# Nanobody changes at the surface of ZapA

The target is cell division protein ZapA from Candidatus Babeliales.

Target sequence: MNKRIKLDSELKKYRARIFGDTYSIVSDEKEILILEAVKVVDTIMREIADASQVVDPKKIAILTALKIAARSLNFEAVMEQEKRLSSRIMNVLDMQDAVL

Starting nanobody, numbered sequentially along the chain: QVQLQESGGGLVQAGGSLRLSCAASGRTFSIYYVGWFRQAPGKEREFVATINWRRGSTYYTDSVKGRFTISRDNAKNTVYLQMNSLKPDDTAVYYCAAGLAPFIIDVSPESFDYWGQGTQVTVSS

Predicted starting complex, target first:
Amino acid sequence: MNKRIKLDSELKKYRARIFGDTYSIVSDEKEILILEAVKVVDTIMREIADASQVVDPKKIAILTALKIAARSLNFEAVMEQEKRLSSRIMNVLDMQDAVL
Amino acid sequence: QVQLQESGGGLVQAGGSLRLSCAASGRTFSIYYVGWFRQAPGKEREFVATINWRRGSTYYTDSVKGRFTISRDNAKNTVYLQMNSLKPDDTAVYYCAAGLAPFIIDVSPESFDYWGQGTQVTVSS
């Protein structure tokens, strides 16, 4: 009996090293997403540690989370603005067609 | 804000079966994972199984593989844990948990954002 190919996925387990510690990450997201997220967090933590007088890993992690949160909020604001602009452009084009 | 309600616990003889249910309500759109944890008296809460809410992919701790099956019914916003070939060591309070992130770190309770009150499972010899 031949089954059609179906992605019955088992969640995958990844080993991640972040700021000197090892974590187990379970997900069925694309591997590249997991690896890039780990890299982003590790890079920002190291940048903050290198650029600041802060040596407390907990404070460094909090500052990293705030930086990522701020980037996320900025991205959401930009995406909403572009969506509104697209709608206004489509409305203007529709009005021009009616006149023309 | 998600609310979780477990049911289906009880007393069962070794080798028997039980099915636990976890009904989710509230902002269920935001759920990524639903999982089951268990806690025996005097022990730490341990991971049992999890399912991706939308995709249905699953992950199990080694001690339950082949005996337990996690599944979902999206129409009822409910996750099930079918427990077969039960052993006295499976005796615990079973907790349902929901996580909002697209991954689970260290299969730890801290990866989950919302919790039910728990349901007792007792397996007698």

All structures and binding effects described here are computed, and none has been measured.

## CDR1 and CDR3 against the target's loops and strand

The first candidate, Y33T, is predicted to weaken binding relative to the starting design, our initial reference. In CDR1, Y33 rests against target L11 and hydrogen-bonds to target D28. The variant has no reliable pose, but threonine may simply be too short to cover L11.

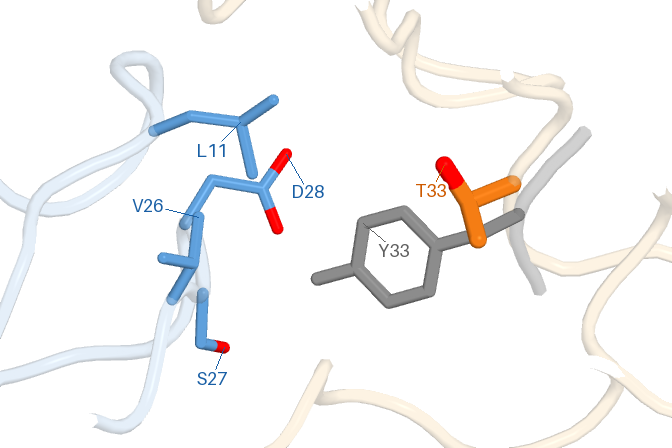
Y33T near target L11, V26, S27 and D28, with the old side chain gray, the new one orange and target residues blue. Dashes in these pictures mark polar contacts in a single prediction; the text goes by what most predictions agree on, which may be fewer bonds.

With I105S in CDR3, the modelled interaction gets weaker. I105 lies against the ring of target Y23. A small polar serine offers little nonpolar surface, which may be why this candidate finds no convincing placement.

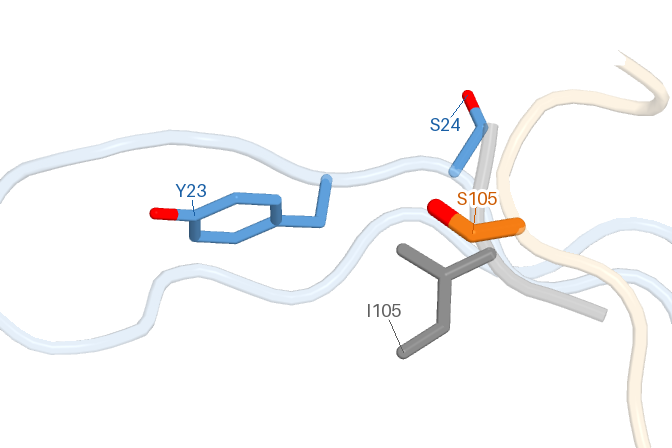
I105S beside target Y23 and S24.

D106M is computed to be unfavorable. Binder D106 packs against target Y23 and holds the backbone of target S24 through both its main chain and its side chain. Methionine's pose is uncertain, but it has no carboxylate to make the side-chain bond.

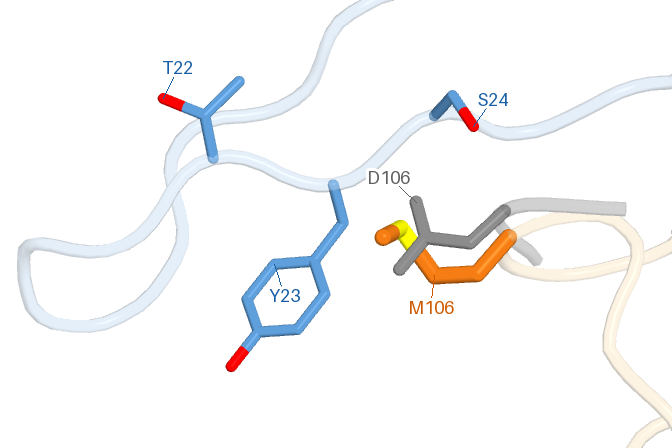
D106M with target T22, Y23 and S24.

The pair S57Q/D106V is predicted to diminish binding. In CDR2, S57 sits among target S9, L11 and D28, hydrogen-bonding to D28. Glutamine may crowd that spot, while valine removes the carboxylate facing target S24. Without a trustworthy pose, either could be responsible.

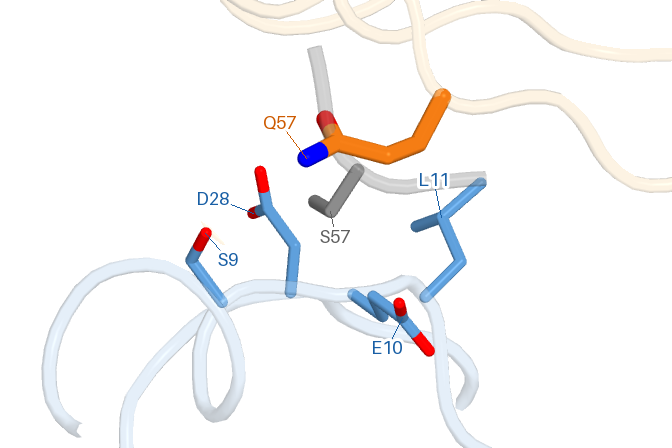
S57Q among target S9, E10, L11 and D28.

For F103L/I104V, the prediction is weaker binding. Binder F103 covers target I25, and binder I104 pairs its backbone with target V26. Both replacements are hydrophobic but smaller, so they may fill the space along this strand less well, though the complex is too uncertain to show it.

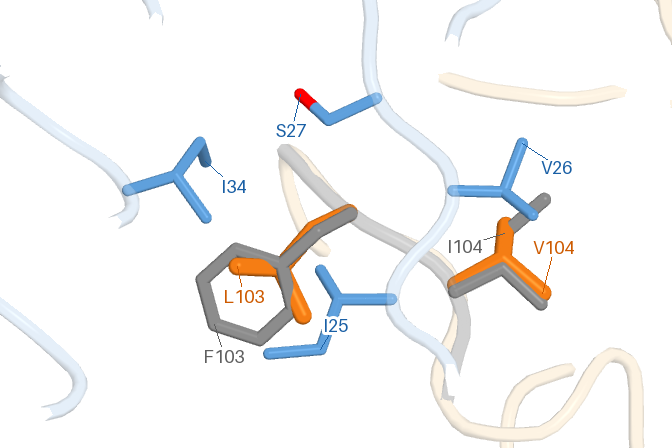
F103L/I104V along target I25, V26, S27 and I34.

## CDR2 and the surface around target L11 and V26

Y59S/I105L also makes the modelled interaction weaker, leaving no dependable pose. The ring of binder Y59 spans target L11 and V26, a nonpolar patch that serine could hardly cover. Leucine at 105 reshapes the side chain facing target Y23, and its share of the effect is unknown.

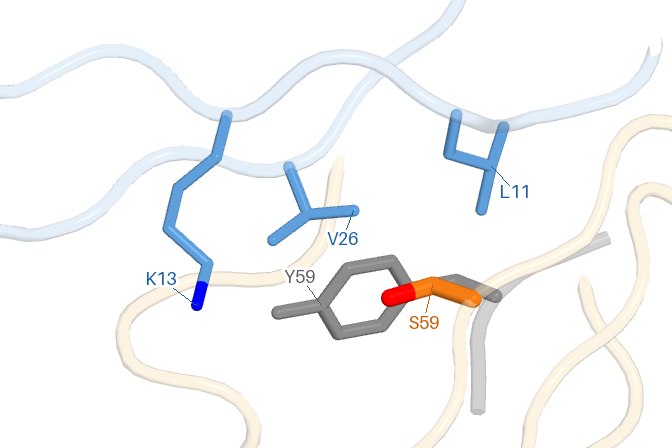
Y59S facing target L11, K13 and V26.

Y33K/I104T is predicted to weaken binding. Lysine might seem a good partner for target D28, but it puts a charge where Y33 meets target L11. Threonine adds polarity at the position paired with target V26. The candidate does not settle clearly enough to separate these possible costs.

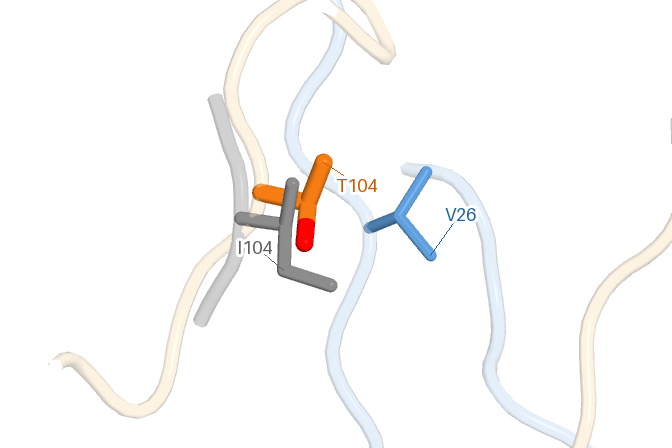
I104T next to target V26.

Changing the aspartate alone, D106R, is computed to be unfavorable. The binding geometry is unresolved. Arginine is a long hydrogen-bond donor, so it is probably a poor substitute for a short acceptor reaching the backbone of target S24.

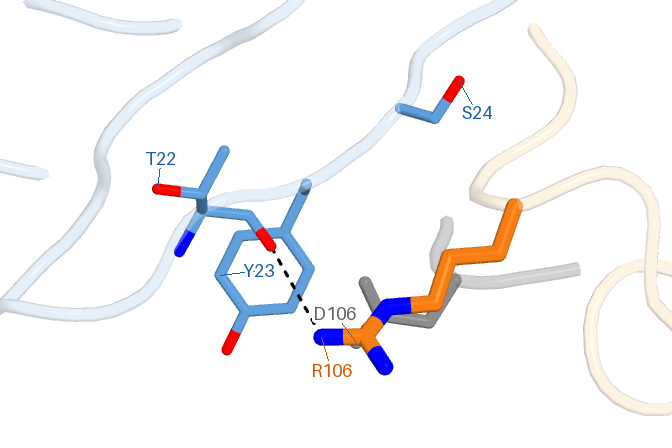
D106R with target T22, Y23 and S24.

Y59K is predicted to diminish binding and yields no clear placement. A flexible, charged chain replaces the flat ring over target L11 and V26. Poorer nonpolar cover is a plausible cause, and nearby target K13 could add repulsion.

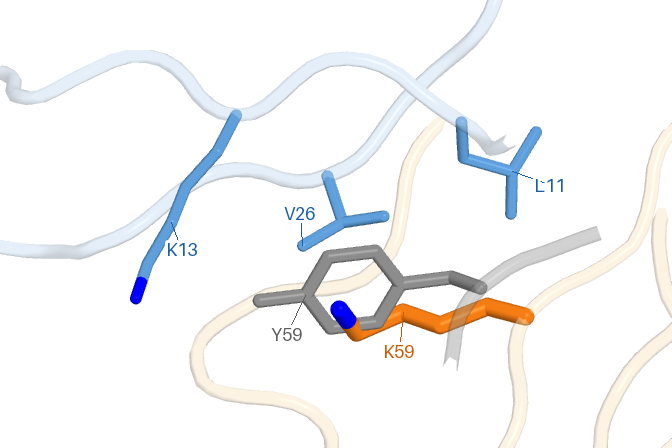
Y59K near target L11, K13 and V26.

With Y33P/I104E, the modelled interaction gets weaker and the pose is unreliable. Proline gives up the side chain that reaches target L11 and D28, and it constrains the binder's backbone. Glutamate brings a charge beside hydrophobic target V26. Either could disturb the fit.

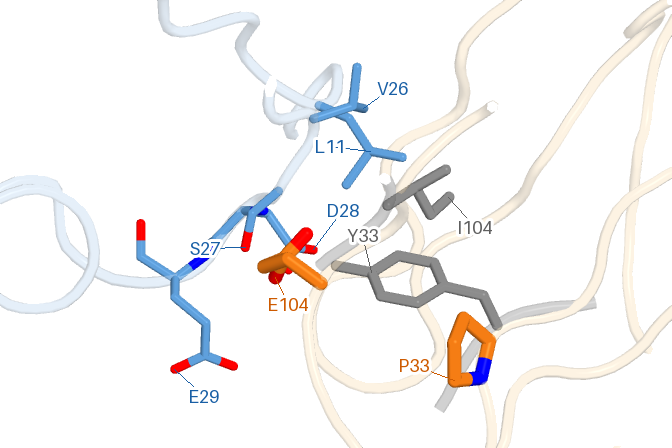
Y33P/I104E laid onto the earlier design's pose, with target L11, V26, S27, D28 and E29.

S57M/F103D is computed to be unfavorable, again without a settled complex. Methionine lacks the hydroxyl that S57 offers target D28. Aspartate replaces the ring on target I25 with a charge, which would be costly to bury there.

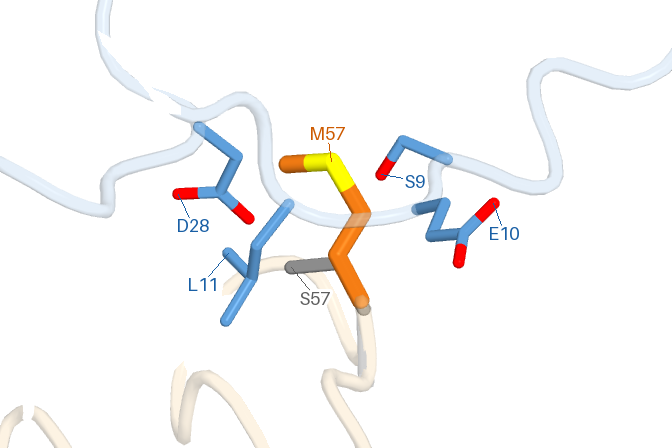
S57M laid onto the earlier design's pose, with target S9, E10, L11 and D28.

Weaker binding is predicted for Y33W/S57A. The change removes both hydroxyls that these binder positions present to target D28, and tryptophan needs more room beside target L11. With no reliable pose, lost bonding and crowding cannot be told apart.

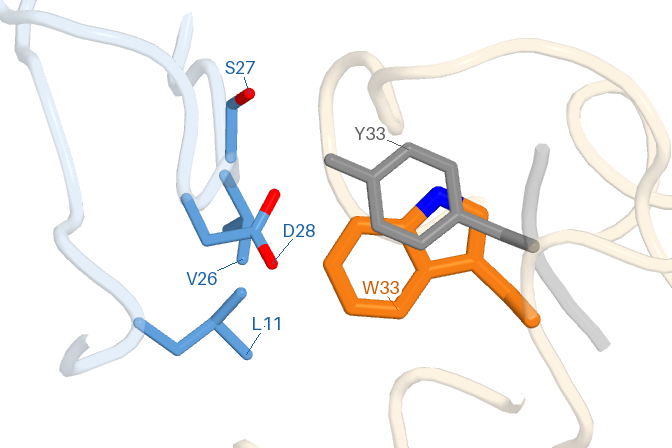
Y33W beside target L11, V26, S27 and D28.

I104F on its own is predicted to weaken binding. The listed bond from I104 to target V26 is a backbone one, which phenylalanine could also make, so it does not explain the result. The variant's placement is uncertain, but side-chain shape may govern how closely the two backbones approach.

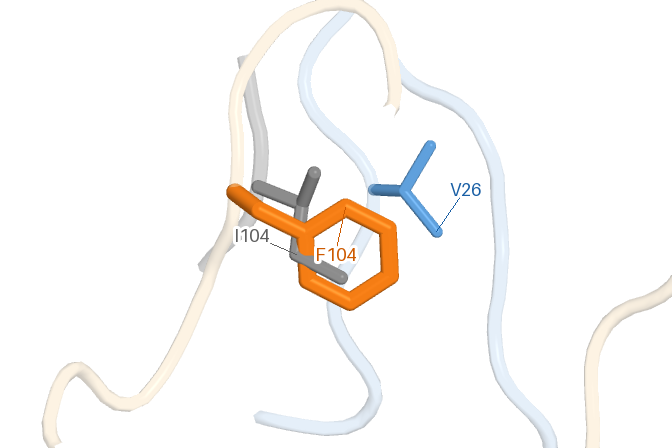
I104F next to target V26.

Combining that change with another, Y59I/I104F, likewise gives a weaker modelled interaction and no convincing pose. Isoleucine is hydrophobic but has less reach than tyrosine across target L11 and V26. Since I104F is unfavorable alone, this says little about Y59I itself.

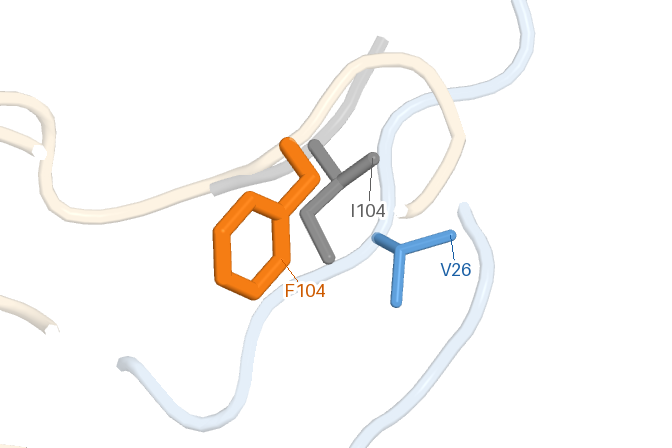
I104F, from the Y59I/I104F candidate, with target V26.

## The three CDRs and the rim of the interface

F29S is predicted to strengthen binding and becomes the reference. Neither residue at this CDR1 position makes steady contact with ZapA. Elsewhere, binder Y59 gains packing against target K13, while binder S57 loses its contact with target L11. The effect is presumably indirect, perhaps through loop conformation, and the contacts do not establish its cause.

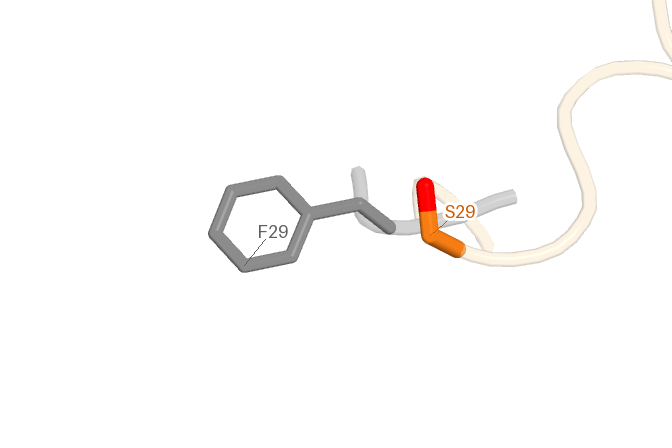
F29S, with no target residue close enough to be drawn.

Against this reference, S57T/I104V is computed to be strongly unfavorable. Binder S57 now lies against target E10 and D28 and still hydrogen-bonds to D28. Threonine keeps a hydroxyl but adds a branch, and valine shortens the side chain at target V26. These modest changes leave no credible pose, suggesting a tight fit at one or both sites.

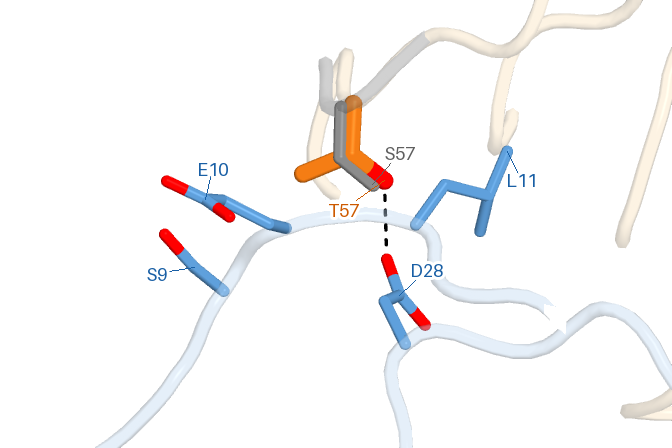
S57T among target S9, E10, L11 and D28.

Y33L/T58Y is predicted to boost binding, and both changes join F29S in the reference. Binder T58 only grazes target L11, whereas Y58 forms backbone hydrogen bonds with target S9 and L11 and packs against S9 and E10. L33 gives up the bond to target D28 and only brushes L11. The closer fit of CDR2 could explain the gain, but neither change is tested alone.

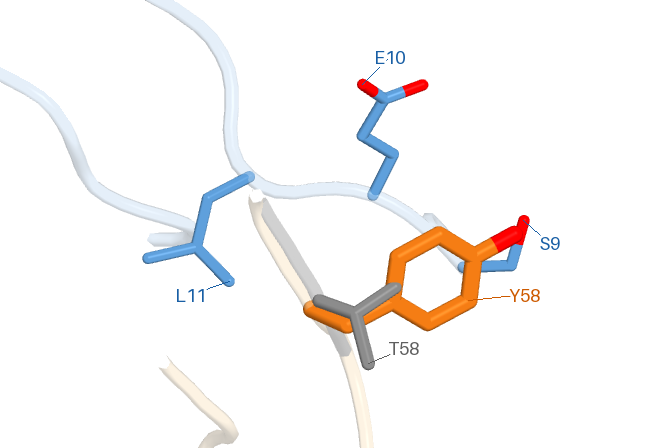
T58Y against target S9, E10 and L11.

With N52E/D106S, the modelled interaction gets much weaker, and no dependable pose remains. Binder N52 packs against and hydrogen-bonds to target D28, so glutamate would bring like charges together. Serine at 106 may be too short to reproduce the aspartate's side-chain bond to the backbone of target S24. Both could contribute.

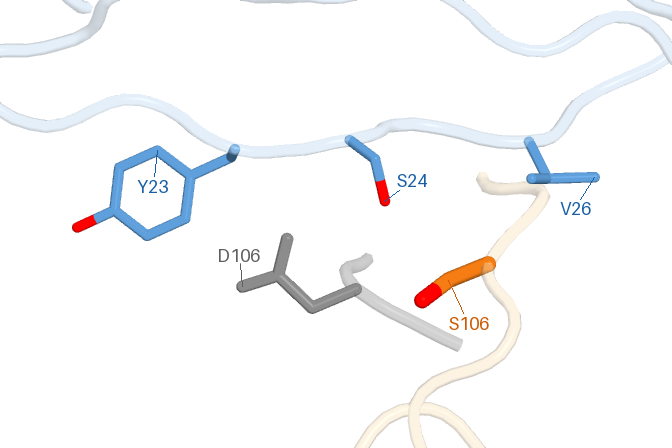
D106S laid onto the earlier design's pose, with target Y23, S24 and V26.

P102H/V107L is predicted to strengthen binding and is carried forward. Like the proline, binder H102 bonds to target S27 through its backbone and packs against target E29, but it adds a hydrogen bond to E29. Binder V107 only skims target S24 and V26, while the longer L107 packs against V26. Elsewhere in the binder, Y32 gains packing and a hydrogen bond with target D28, and L33 settles onto target L11, although N52 and S57 lose their packing against D28. Both changes plausibly help, but their contributions are not separated.

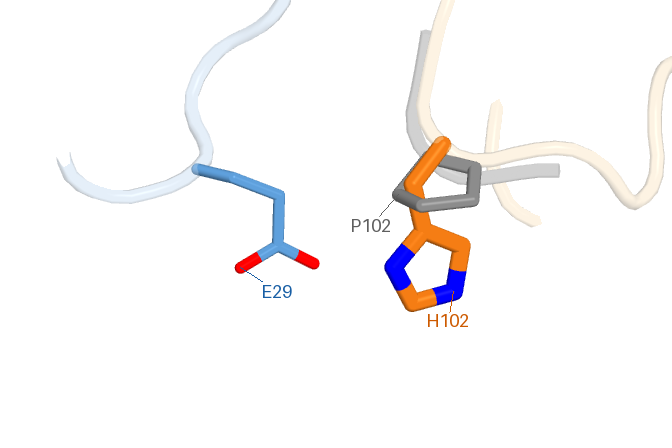
P102H beside target E29.

## The whole interface

The best design overall carries F29S/Y33L/T58Y/P102H/V107L. It is predicted to bind far more strongly than the starting nanobody, with moderate confidence in the modelled interface.

Final sequence: QVQLQESGGGLVQAGGSLRLSCAASGRTSSIYLVGWFRQAPGKEREFVATINWRRGSYYYTDSVKGRFTISRDNAKNTVYLQMNSLKPDDTAVYYCAAGLAHFIIDLSPESFDYWGQGTQVTVSS

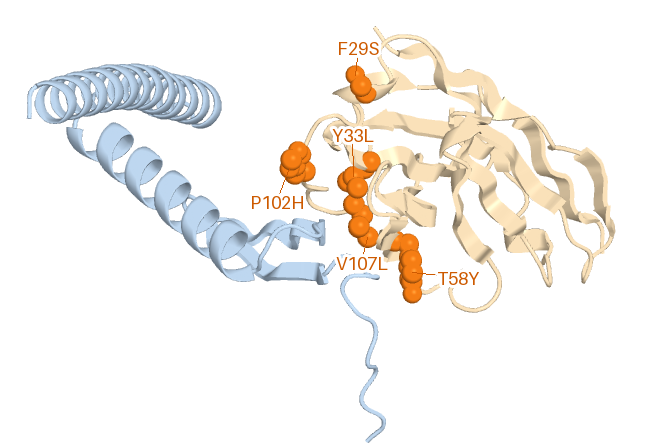
The final complex, with the target pale blue, the binder pale orange and the side chains that differ from the start as orange spheres.

## What ZapA asks of a binder

The predictions favor a CDR3 that runs along the target's Y23–S27 strand, with backbone bonds from binder positions 102, 104 and 106. They favor hydrophobic side chains along it: F103 on target I25 and I34, I104 and L107 on V26, and I105 on Y23. Aspartate suits position 106, where it reaches the S24 backbone, and histidine at 102 offers a partner to target E29.

Around the target's S9–K13 segment, the preferred design has Y58 against S9 and E10, Y59 across L11, K13 and V26, and L33 on L11. Target D28 is met by hydrogen bonds from binder Y32, N52 and S57 and a salt bridge from R55. Serine is favored over phenylalanine at binder position 29, away from the contact surface.

The single changes argue against threonine at 33, lysine at 59, phenylalanine at 104, serine at 105, and methionine or arginine at 106. Less directly, the paired changes caution against enlarging S57, putting charges on the nonpolar strand contacts, or placing an acidic side chain opposite target D28.